The binder covers a largely polar surface of a bacterial protein-tyrosine-phosphatase. The site takes in a loop bearing arginine, lysines and threonines, a stretch where valine and aspartate lead into a pair of glycines, and a positively charged helix.

Target sequence: MKQLLDSNLYVGAIEDLSQINKNNWSIVHATQTVHYKIFGWNRTTNKPNKNHPNYIYYEDENILSLNWVDGGAHLYKWTGPDTFIKILNFIDKWITKRKVLVHCDKGYSRSPSICLLYLAKRREVISKESFLSAKEDFVKIYPNYNPGGIGKYIRNNWNSIY

The starting design is a 94-residue, four-helix minibinder that lays its second helix across this surface.

Starting sequence: QIALLEETYKYATEAQKLYRASPDKDSDEAIDIINVVSAGVEFAESLMAEGKELGMTDAQLDAAIANLDPEDKDFIEKGLPLAKAYIAREKAKQ

The two are predicted to dock like this:
């Protein structure tokens, strides 16, 4: 995992979960892999009910878990700007008190996109003018960033996510 | 169904490697293709891991793939032809 700008914000991948103490961290699970495990769901014998109140996300004082797949937030019709605002609010709530890890499966797209949004929109320590200008700043601190479909969604909805 | 899953995984992971190395990776066209391909990889990895973890036979896994919600099944089925086309396109640039 990578500490961003000497802050409490960390970006990572699923293997980084073994390196943290959950008592001292808040975590954004930006992946269906963890979200399904939290609820005992799978794709075969125990499929989620799409009407379940936590189908899209689950939040408690320690975690925010998101039902996200690599490749595009637009493929989940229920993911919209309000979901991103909720993610940024969760990070804001906890980052003054403890370290916050934002992770997905591989750390290329979903988790870095959330961190880019947070640094631009809430901390304003990278450009908030546009997604492109924010990305130009962000890749200097996280060169492994590959925006992908979630990056395209954020680009197209830049002004709606505050 | 398993054969489609494994073939999708094979070509989709190759397409992802070419995409990450491509100078055109930020184009909207490349992103639209890799969105479907990447979703297909994640679904394929998840289904193979579940089959192994749950001790499913090939017949049980075939039935489970056949019973996927249409939306999820589309990522696997659409991912394979898109991955093959993307690979062919990227290799033609060499």
């Amino acid at each position: 995992m990578k500490q961003l700008l000497d802050s409490n914000l960390y970006v990572g991948a699923i293997e980084d979960l073994s390196q943290i103490n959950k008592n001292n961290w808040s975590i954004v699970h930006a992946t269906q892999t963890v979200h399904y495990k939290i609820f005992g769901w799978n794709r075969t014998t125990n499929k989620p009910n799409k009407n379940h109140p936590n189908y899209i996300y689950y939040e408690d004082e320690n975690i925010l878990s998101l039902n996200w797949v690599d490749g595009g937030a637009h493929l989940y019709k229920w993911t919209g700007p309000d979901t991103f605002i909720k993610i940024l609010n969760f990070i804001d709530k906890w980052i003054t008190k403890r370290k916050v890890l934002v992770h997905c499966d591989k750390g290329y797209s979903r988790s870095p996109s959330i961190c880019l949004l947070y640094l631009a929109k809430r901390r304003e320590v990278i450009s908030k003018e546009s997604f492109l200008s924010a990305k130009e700043d962000f890749v200097k601190i996280y060169p492994n960033y590959n925006p992908g479909g979630i990056g395209k969604y954020i680009r197209n909805n830049w002004n709606s996510i505050y | 169904q398993i054969a489609l899953l494994e073939e999708t995984y094979k070509y989709a992971t190759e397409a992802q490697k070419l995409y990450r190395a491509s100078p055109d990776k930020d184009s909207d066209e490349a992103i639209d293709i890799i969105n479907v391909v990447s979703a297909g990889v994640e679904f394929a990895e998840s289904l193979m891991a579940e089959g192994k973890e749950l001790g499913m036979t090939d017949a049980q896994l075939d039935a489970a793939i056949a019973n996927l919600d249409p939306e999820d099944k589309d990522f696997i089925e659409k991912g394979l032809p898109l991955a093959k086309a993307y690979i062919a396109r990227e290799k033609a640039k060499q």

All structures and outcomes here come from computation, not experiment. Each variant is built on and compared with the template, meaning the best design so far. Mutations are always in the binder.

## Around the start of helix 2

The first variant is Lys25→Leu/Ile31→Arg. Loop residue Lys25 grazes the target's Asn146, while Ile31, on helix 2, rests against its Lys152.

The result is a large predicted loss, with no reliable placement for the binder. Arginine beside the target's Lys152 may be repelled, though the two mutations cannot be judged separately.

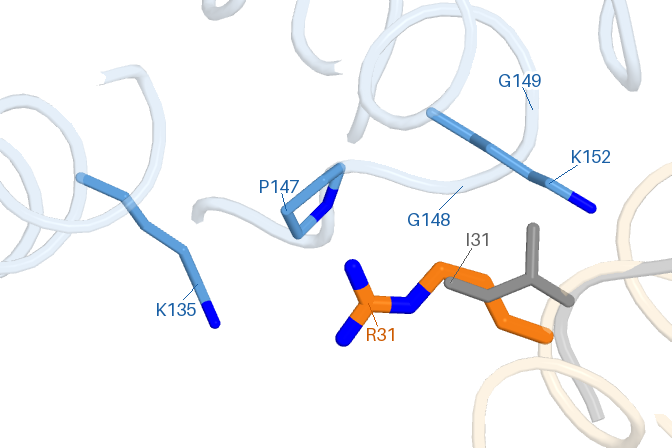
Ile31→Arg laid onto the template's pose near target Gly148, Gly149 and Lys152, with the old side chain gray, the new one orange and target residues blue. The close-ups each come from a single predicted structure, whose polar contacts are dashed; the text follows the consensus of the predictions, so the two can differ.

## An amide at position 38

Ser38→Asn enlarges a helix 2 residue that sits against the target's Asp70.

The ranking hardly moves, and the template stays. Asparagine meets the same aspartate, so its amide apparently adds little.

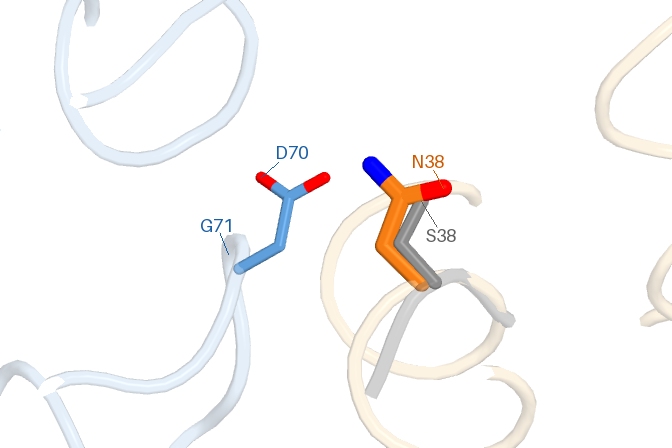
Ser38→Asn beside target Asp70 and Gly71.

## An acid at position 39

Ala39→Glu replaces a helix 2 methyl group that just reaches the target's Val69 and Asp70.

This variant is predicted to bind more weakly. Glu39 hydrogen-bonds to the target's His74 and Gly72 backbone, but elsewhere the binder's Asp28 stops packing against target Lys152, and its Asp69 loses a salt bridge to target Lys50. Confining a charge near the target's Asp70 may cost more than the new bonds repay.

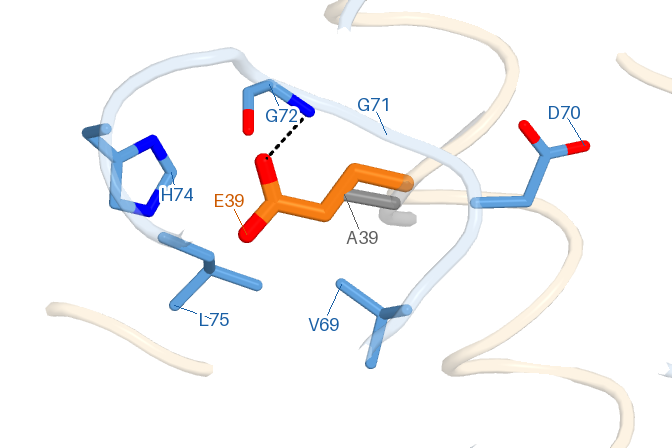
Ala39→Glu among target Val69, Asp70, Gly72 and His74.

## Two aspartates and an alanine

Asp28→Ala/Asp69→Ser/Ala92→Arg makes the binder more positive. Asp28, on helix 2, lies against the target's Lys152 and pairs with its Arg155. Loop residue Asp69 pairs with target Lys50, and Ala92, on helix 4, has no regular partner.

The variant ranks far lower and finds no dependable pose. Removing acids that face a basic surface is a plausible cause.

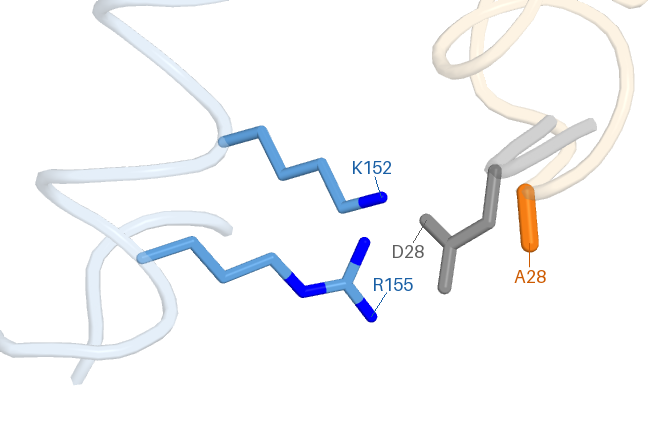
Asp28→Ala near target Lys152 and Arg155.

## A ring and two loop positions

In Lys25→Arg/Ala39→Tyr/Leu68→Met, each original residue only brushes the target: Lys25 at Asn146, Ala39 at Val69 and Asp70, and loop residue Leu68 at Arg43.

Predicted binding is essentially unchanged, and none is kept. Arg25 hydrogen-bonds to target Asn146, and Tyr39 settles against target Val69 and Leu75. Packing lost by the binder's Asp28 and Phe75 may offset these additions.

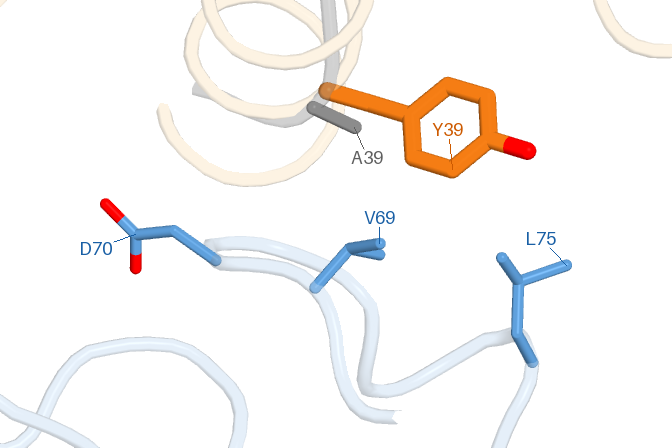
Ala39→Tyr beside target Val69, Asp70 and Leu75.

## From aromatic to branched

Phe43→Ile alters a helix 2 residue whose ring lies against the target's Arg43 and Val69.

The modelled interaction gets stronger, and this becomes the template. Ile43 retains only the contact with target Arg43, and the binder's Asp69 loses its salt bridge. The contacts do not explain the gain, though a smaller hydrophobic group may fit more comfortably.

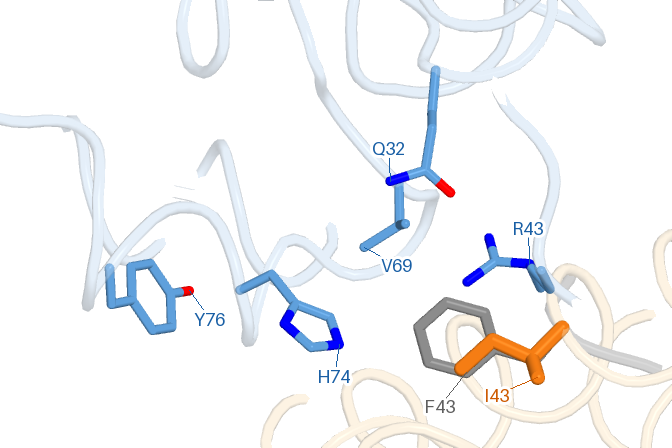
Phe43→Ile with target Arg43 and Val69.

## Charges on three helices

Next comes Arg20→Val/Ile43→Lys/Glu71→Gln. Arg20, on helix 1, touches the target's Tyr108 and sits near its like-charged Lys106. Ile43 meets target Arg43, and Glu71, on helix 4, forms a salt bridge with target Lys50.

By the score this variant is far inferior, and its pose is uncertain. Placing lysine against arginine and neutralizing a salt-bridging acid could both contribute.

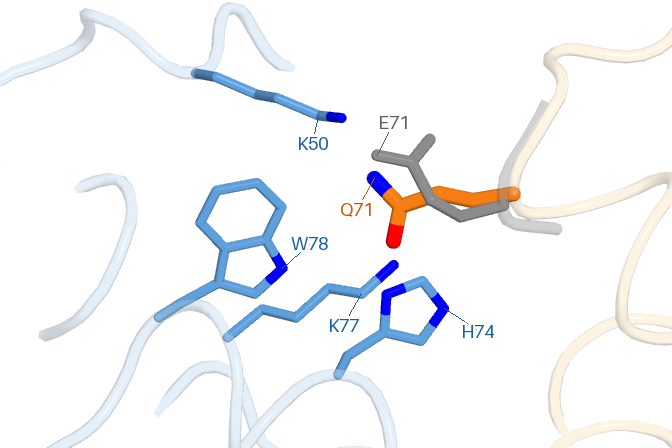
Glu71→Gln laid onto the template's pose near target Lys50, His74, Lys77 and Trp78.

## Glycine, glutamate and leucine

Lys25→Gly/Asp28→Glu/Phe75→Leu lengthens the acid facing the target's Lys152 and Arg155. Neither Lys25 nor Phe75, on helix 4, has a consistent contact in this template.

The combination ranks lower. Glu28 forms salt bridges with both basic residues, Leu75 skims target Leu75 and Tyr76, and Gly25 stays clear. These contacts offer no obvious explanation, but glycine may loosen the binder's loop.

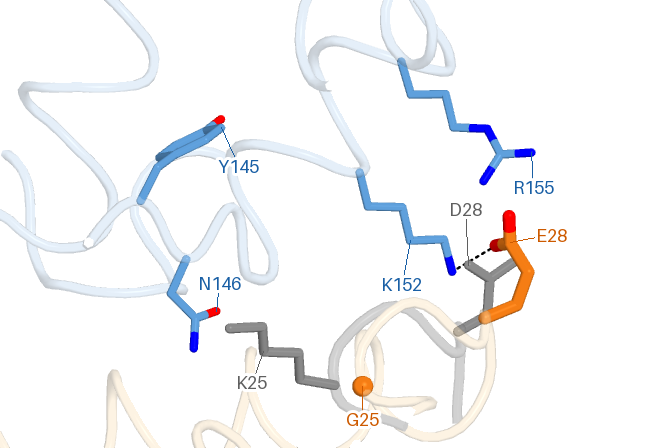
Asp28→Glu and Lys25→Gly with target Tyr145, Asn146, Lys152 and Arg155.

## A pair of tryptophans

Glu50→Trp/Asp69→Trp exchanges two acids for large rings. Glu50, on helix 2, nestles against the target's Asn42, Arg43 and Thr44, hydrogen-bonding to that loop's backbone and the threonine hydroxyl. Asp69 now only grazes target Lys47.

Predicted binding falls sharply, and no convincing complex emerges. Tryptophan cannot accept hydrogen bonds as a carboxylate does, which makes position 50 the likelier cause.

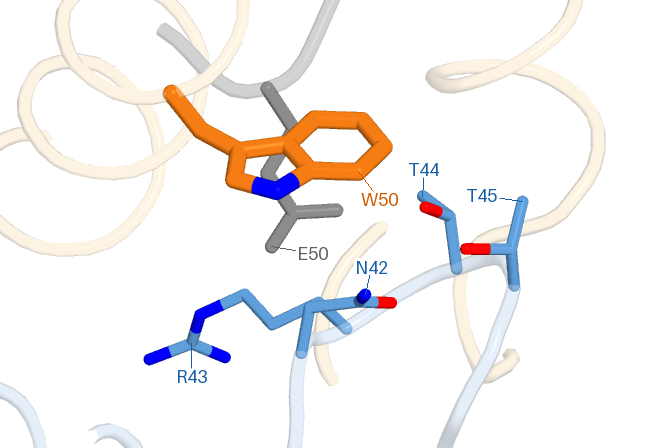
Glu50→Trp beside target Asn42, Arg43, Thr44 and Thr45.

## An aromatic at position 28

Asp28→Trp changes only the residue that touches the target's Lys152 and pairs with its Arg155.

This brings a predicted loss. Tryptophan still lies against the lysine, but the salt bridge is gone, suggesting that bulk does not substitute for negative charge here.

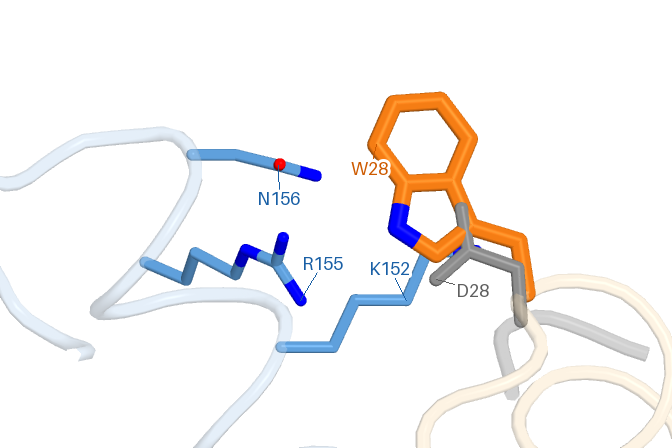
Asp28→Trp near target Lys152, Arg155 and Asn156.

## The loop after helix 3

Leu68→Phe enlarges a residue in slight contact with the target's Arg43 and Lys47.

The modelled interaction gets weaker. Phe68 presses against target Arg43, while the binder's Glu50 loses its packing with target Thr44. The ring may disturb how that target loop is seated.

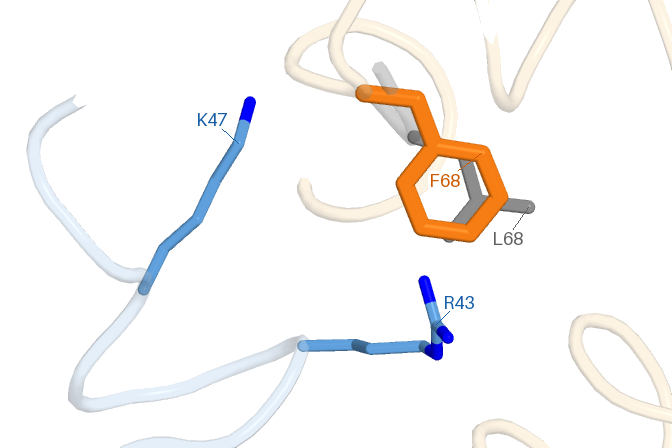
Leu68→Phe beside target Arg43 and Lys47.

## Three smaller side chains

Asn35→Ser/Leu47→Val/Phe75→Ser trims helices 2 and 4. Asn35 hydrogen-bonds to the backbone of target Gly149, Leu47 leans on target Arg43, and Phe75 has no lasting partner.

The variant ranks higher, and all three mutations enter the template. Ser35 bonds to the backbone of target Gly71 instead, and Ser75 brushes target His74. Val47 stays against the arginine, now joined by the binder's Leu68. Smaller side chains may allow a closer fit, but no single mutation can be credited.

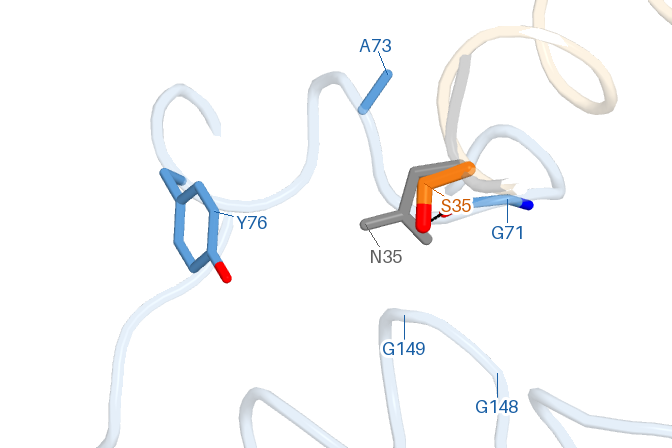
Asn35→Ser among target Gly71, Gly148 and Gly149.

## A charge reversal

Glu42→Lys flips a charge in the middle of helix 2. Glu42 pairs with the target's Arg43, touches its Val69 and bonds to its Asp70 backbone, but also lies near the negative charges of target Asp70 and Asp105.

The two designs rank about level, so Glu42 stays. Lys42 hydrogen-bonds to target Thr33, while the binder's Ser35 and Ser46 lose hydrogen bonds. In such mixed surroundings, either charge probably meets both attraction and repulsion.

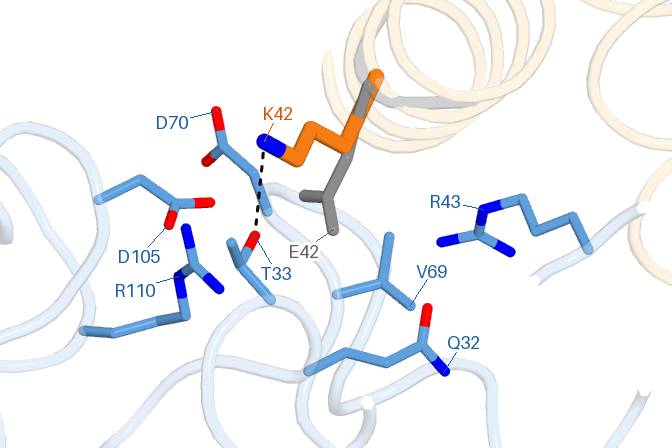
Glu42→Lys among target Thr33, Arg43, Asp70 and Asp105.

## A glycine and a tyrosine

Ala12→Gly/Glu42→Tyr replaces the same glutamate near the target's Arg43 and Asp70, along with a helix 1 alanine that has no stable target contact.

This variant is predicted to bind more tightly and becomes the template. Tyr42 fits against target Gln32, Val69 and Asp70 and hydrogen-bonds to the backbone and side chain of target Thr33. The binder's Ser35 switches its hydrogen bond to target His74. Since Gly12 remains unengaged, the likelier contributor is tyrosine, which offers packing and a hydroxyl without a charge.

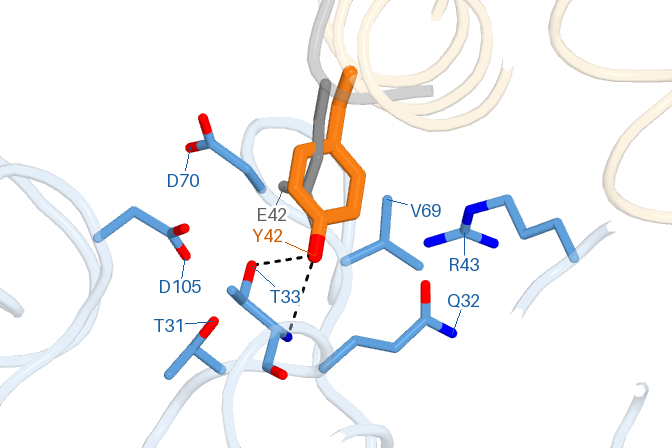
Glu42→Tyr with target Gln32, Thr33, Val69 and Asp70.

## Positions 31 and 42

Ile31→Val/Tyr42→Glu shortens the residue resting on the target's Lys152 and restores glutamate where tyrosine meets its Gln32, Thr33, Val69 and Asp70.

The pair is inferior by the score. Val31 keeps the lysine contact and adds target Gly148. Glu42 forms salt bridges with target Arg43 and Arg110, but gives up the threonine bonds and again sits near the aspartates. This supports a preference for tyrosine, although valine's effect is not isolated.

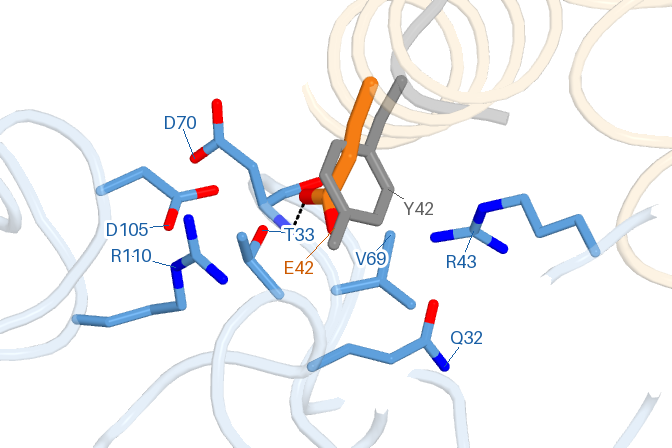
Tyr42→Glu among target Thr33, Arg43, Asp70, Asp105 and Arg110.

## Facing the threonine loop

Glu50→His/Ala64→Tyr changes the glutamate bonded to the target's Arg43 and Thr44, plus a helix 3 alanine touching that threonine.

A large predicted loss follows. His50 contacts only target Asn42, without the glutamate's hydrogen bonds. Tyr64 lies against target Arg43 and Thr44, while the binder's Ile43 parts from the arginine. Missing hydrogen bonds probably matter, and crowding by tyrosine may too.

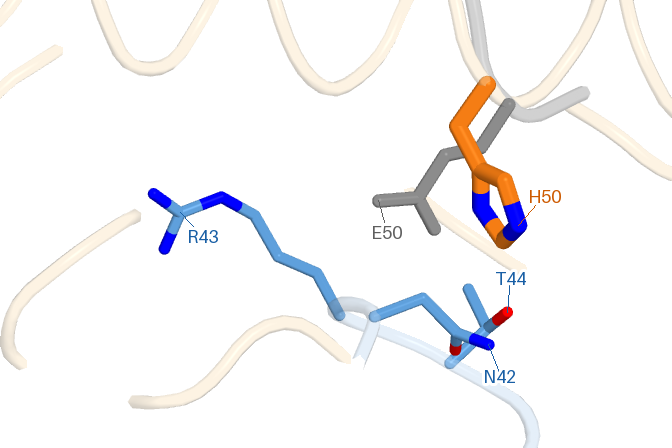
Glu50→His beside target Asn42, Arg43 and Thr44.

## An extra carbon at position 36

Val36→Ile extends a helix 2 residue that only skims the target's Leu75.

Predicted binding holds steady, and the template keeps valine. Isoleucine's contact is just as faint, suggesting a peripheral position.

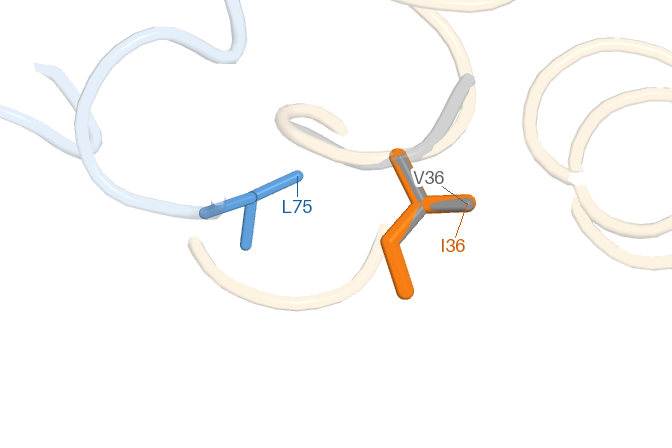
Val36→Ile near target Leu75.

## What the predictions favor

The best design carries Ala12→Gly/Asn35→Ser/Glu42→Tyr/Phe43→Ile/Leu47→Val/Phe75→Ser. It ranks far above the start, with a confidently predicted interface.

Final sequence: QIALLEETYKYGTEAQKLYRASPDKDSDEAIDIISVVSAGVYIAESVMAEGKELGMTDAQLDAAIANLDPEDKDSIEKGLPLAKAYIAREKAKQ

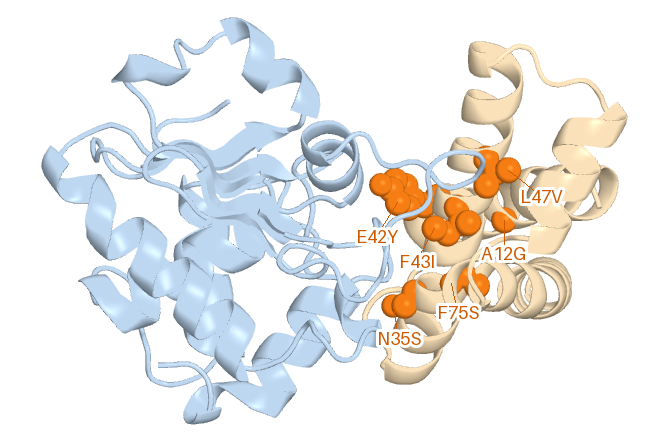
The final complex, with the target pale blue, the binder pale orange and side chains that differ from the start as orange spheres.

Helix 2 carries most of the interface, and the predictions favor acids toward both of its ends. Asp28 and Asp32 pair with the target's Arg155 and Lys152, respectively, while Glu50 hydrogen-bonds to its Arg43–Thr44 loop. From helix 4, Glu71 and Asp72 add salt bridges to target Lys50 and Arg43.

Between those ends, the favored side chains are uncharged: Ile31 against target Lys152, small polar Ser35 and Ser38 near target His74 and Gly71, and compact hydrophobic Ile43 and Val47 against target Arg43. Position 42, surrounded by both charges, appears best served by tyrosine. Several of these residues arrived with other mutations, so their individual contributions remain uncertain.

The predictions argue against an acid at binder position 39 and large rings at 28 or 68. Combined mutations also suggest avoiding positive charge at 31 or 43, and any replacement of Glu50 that sacrifices its hydrogen bonds to the target's loop.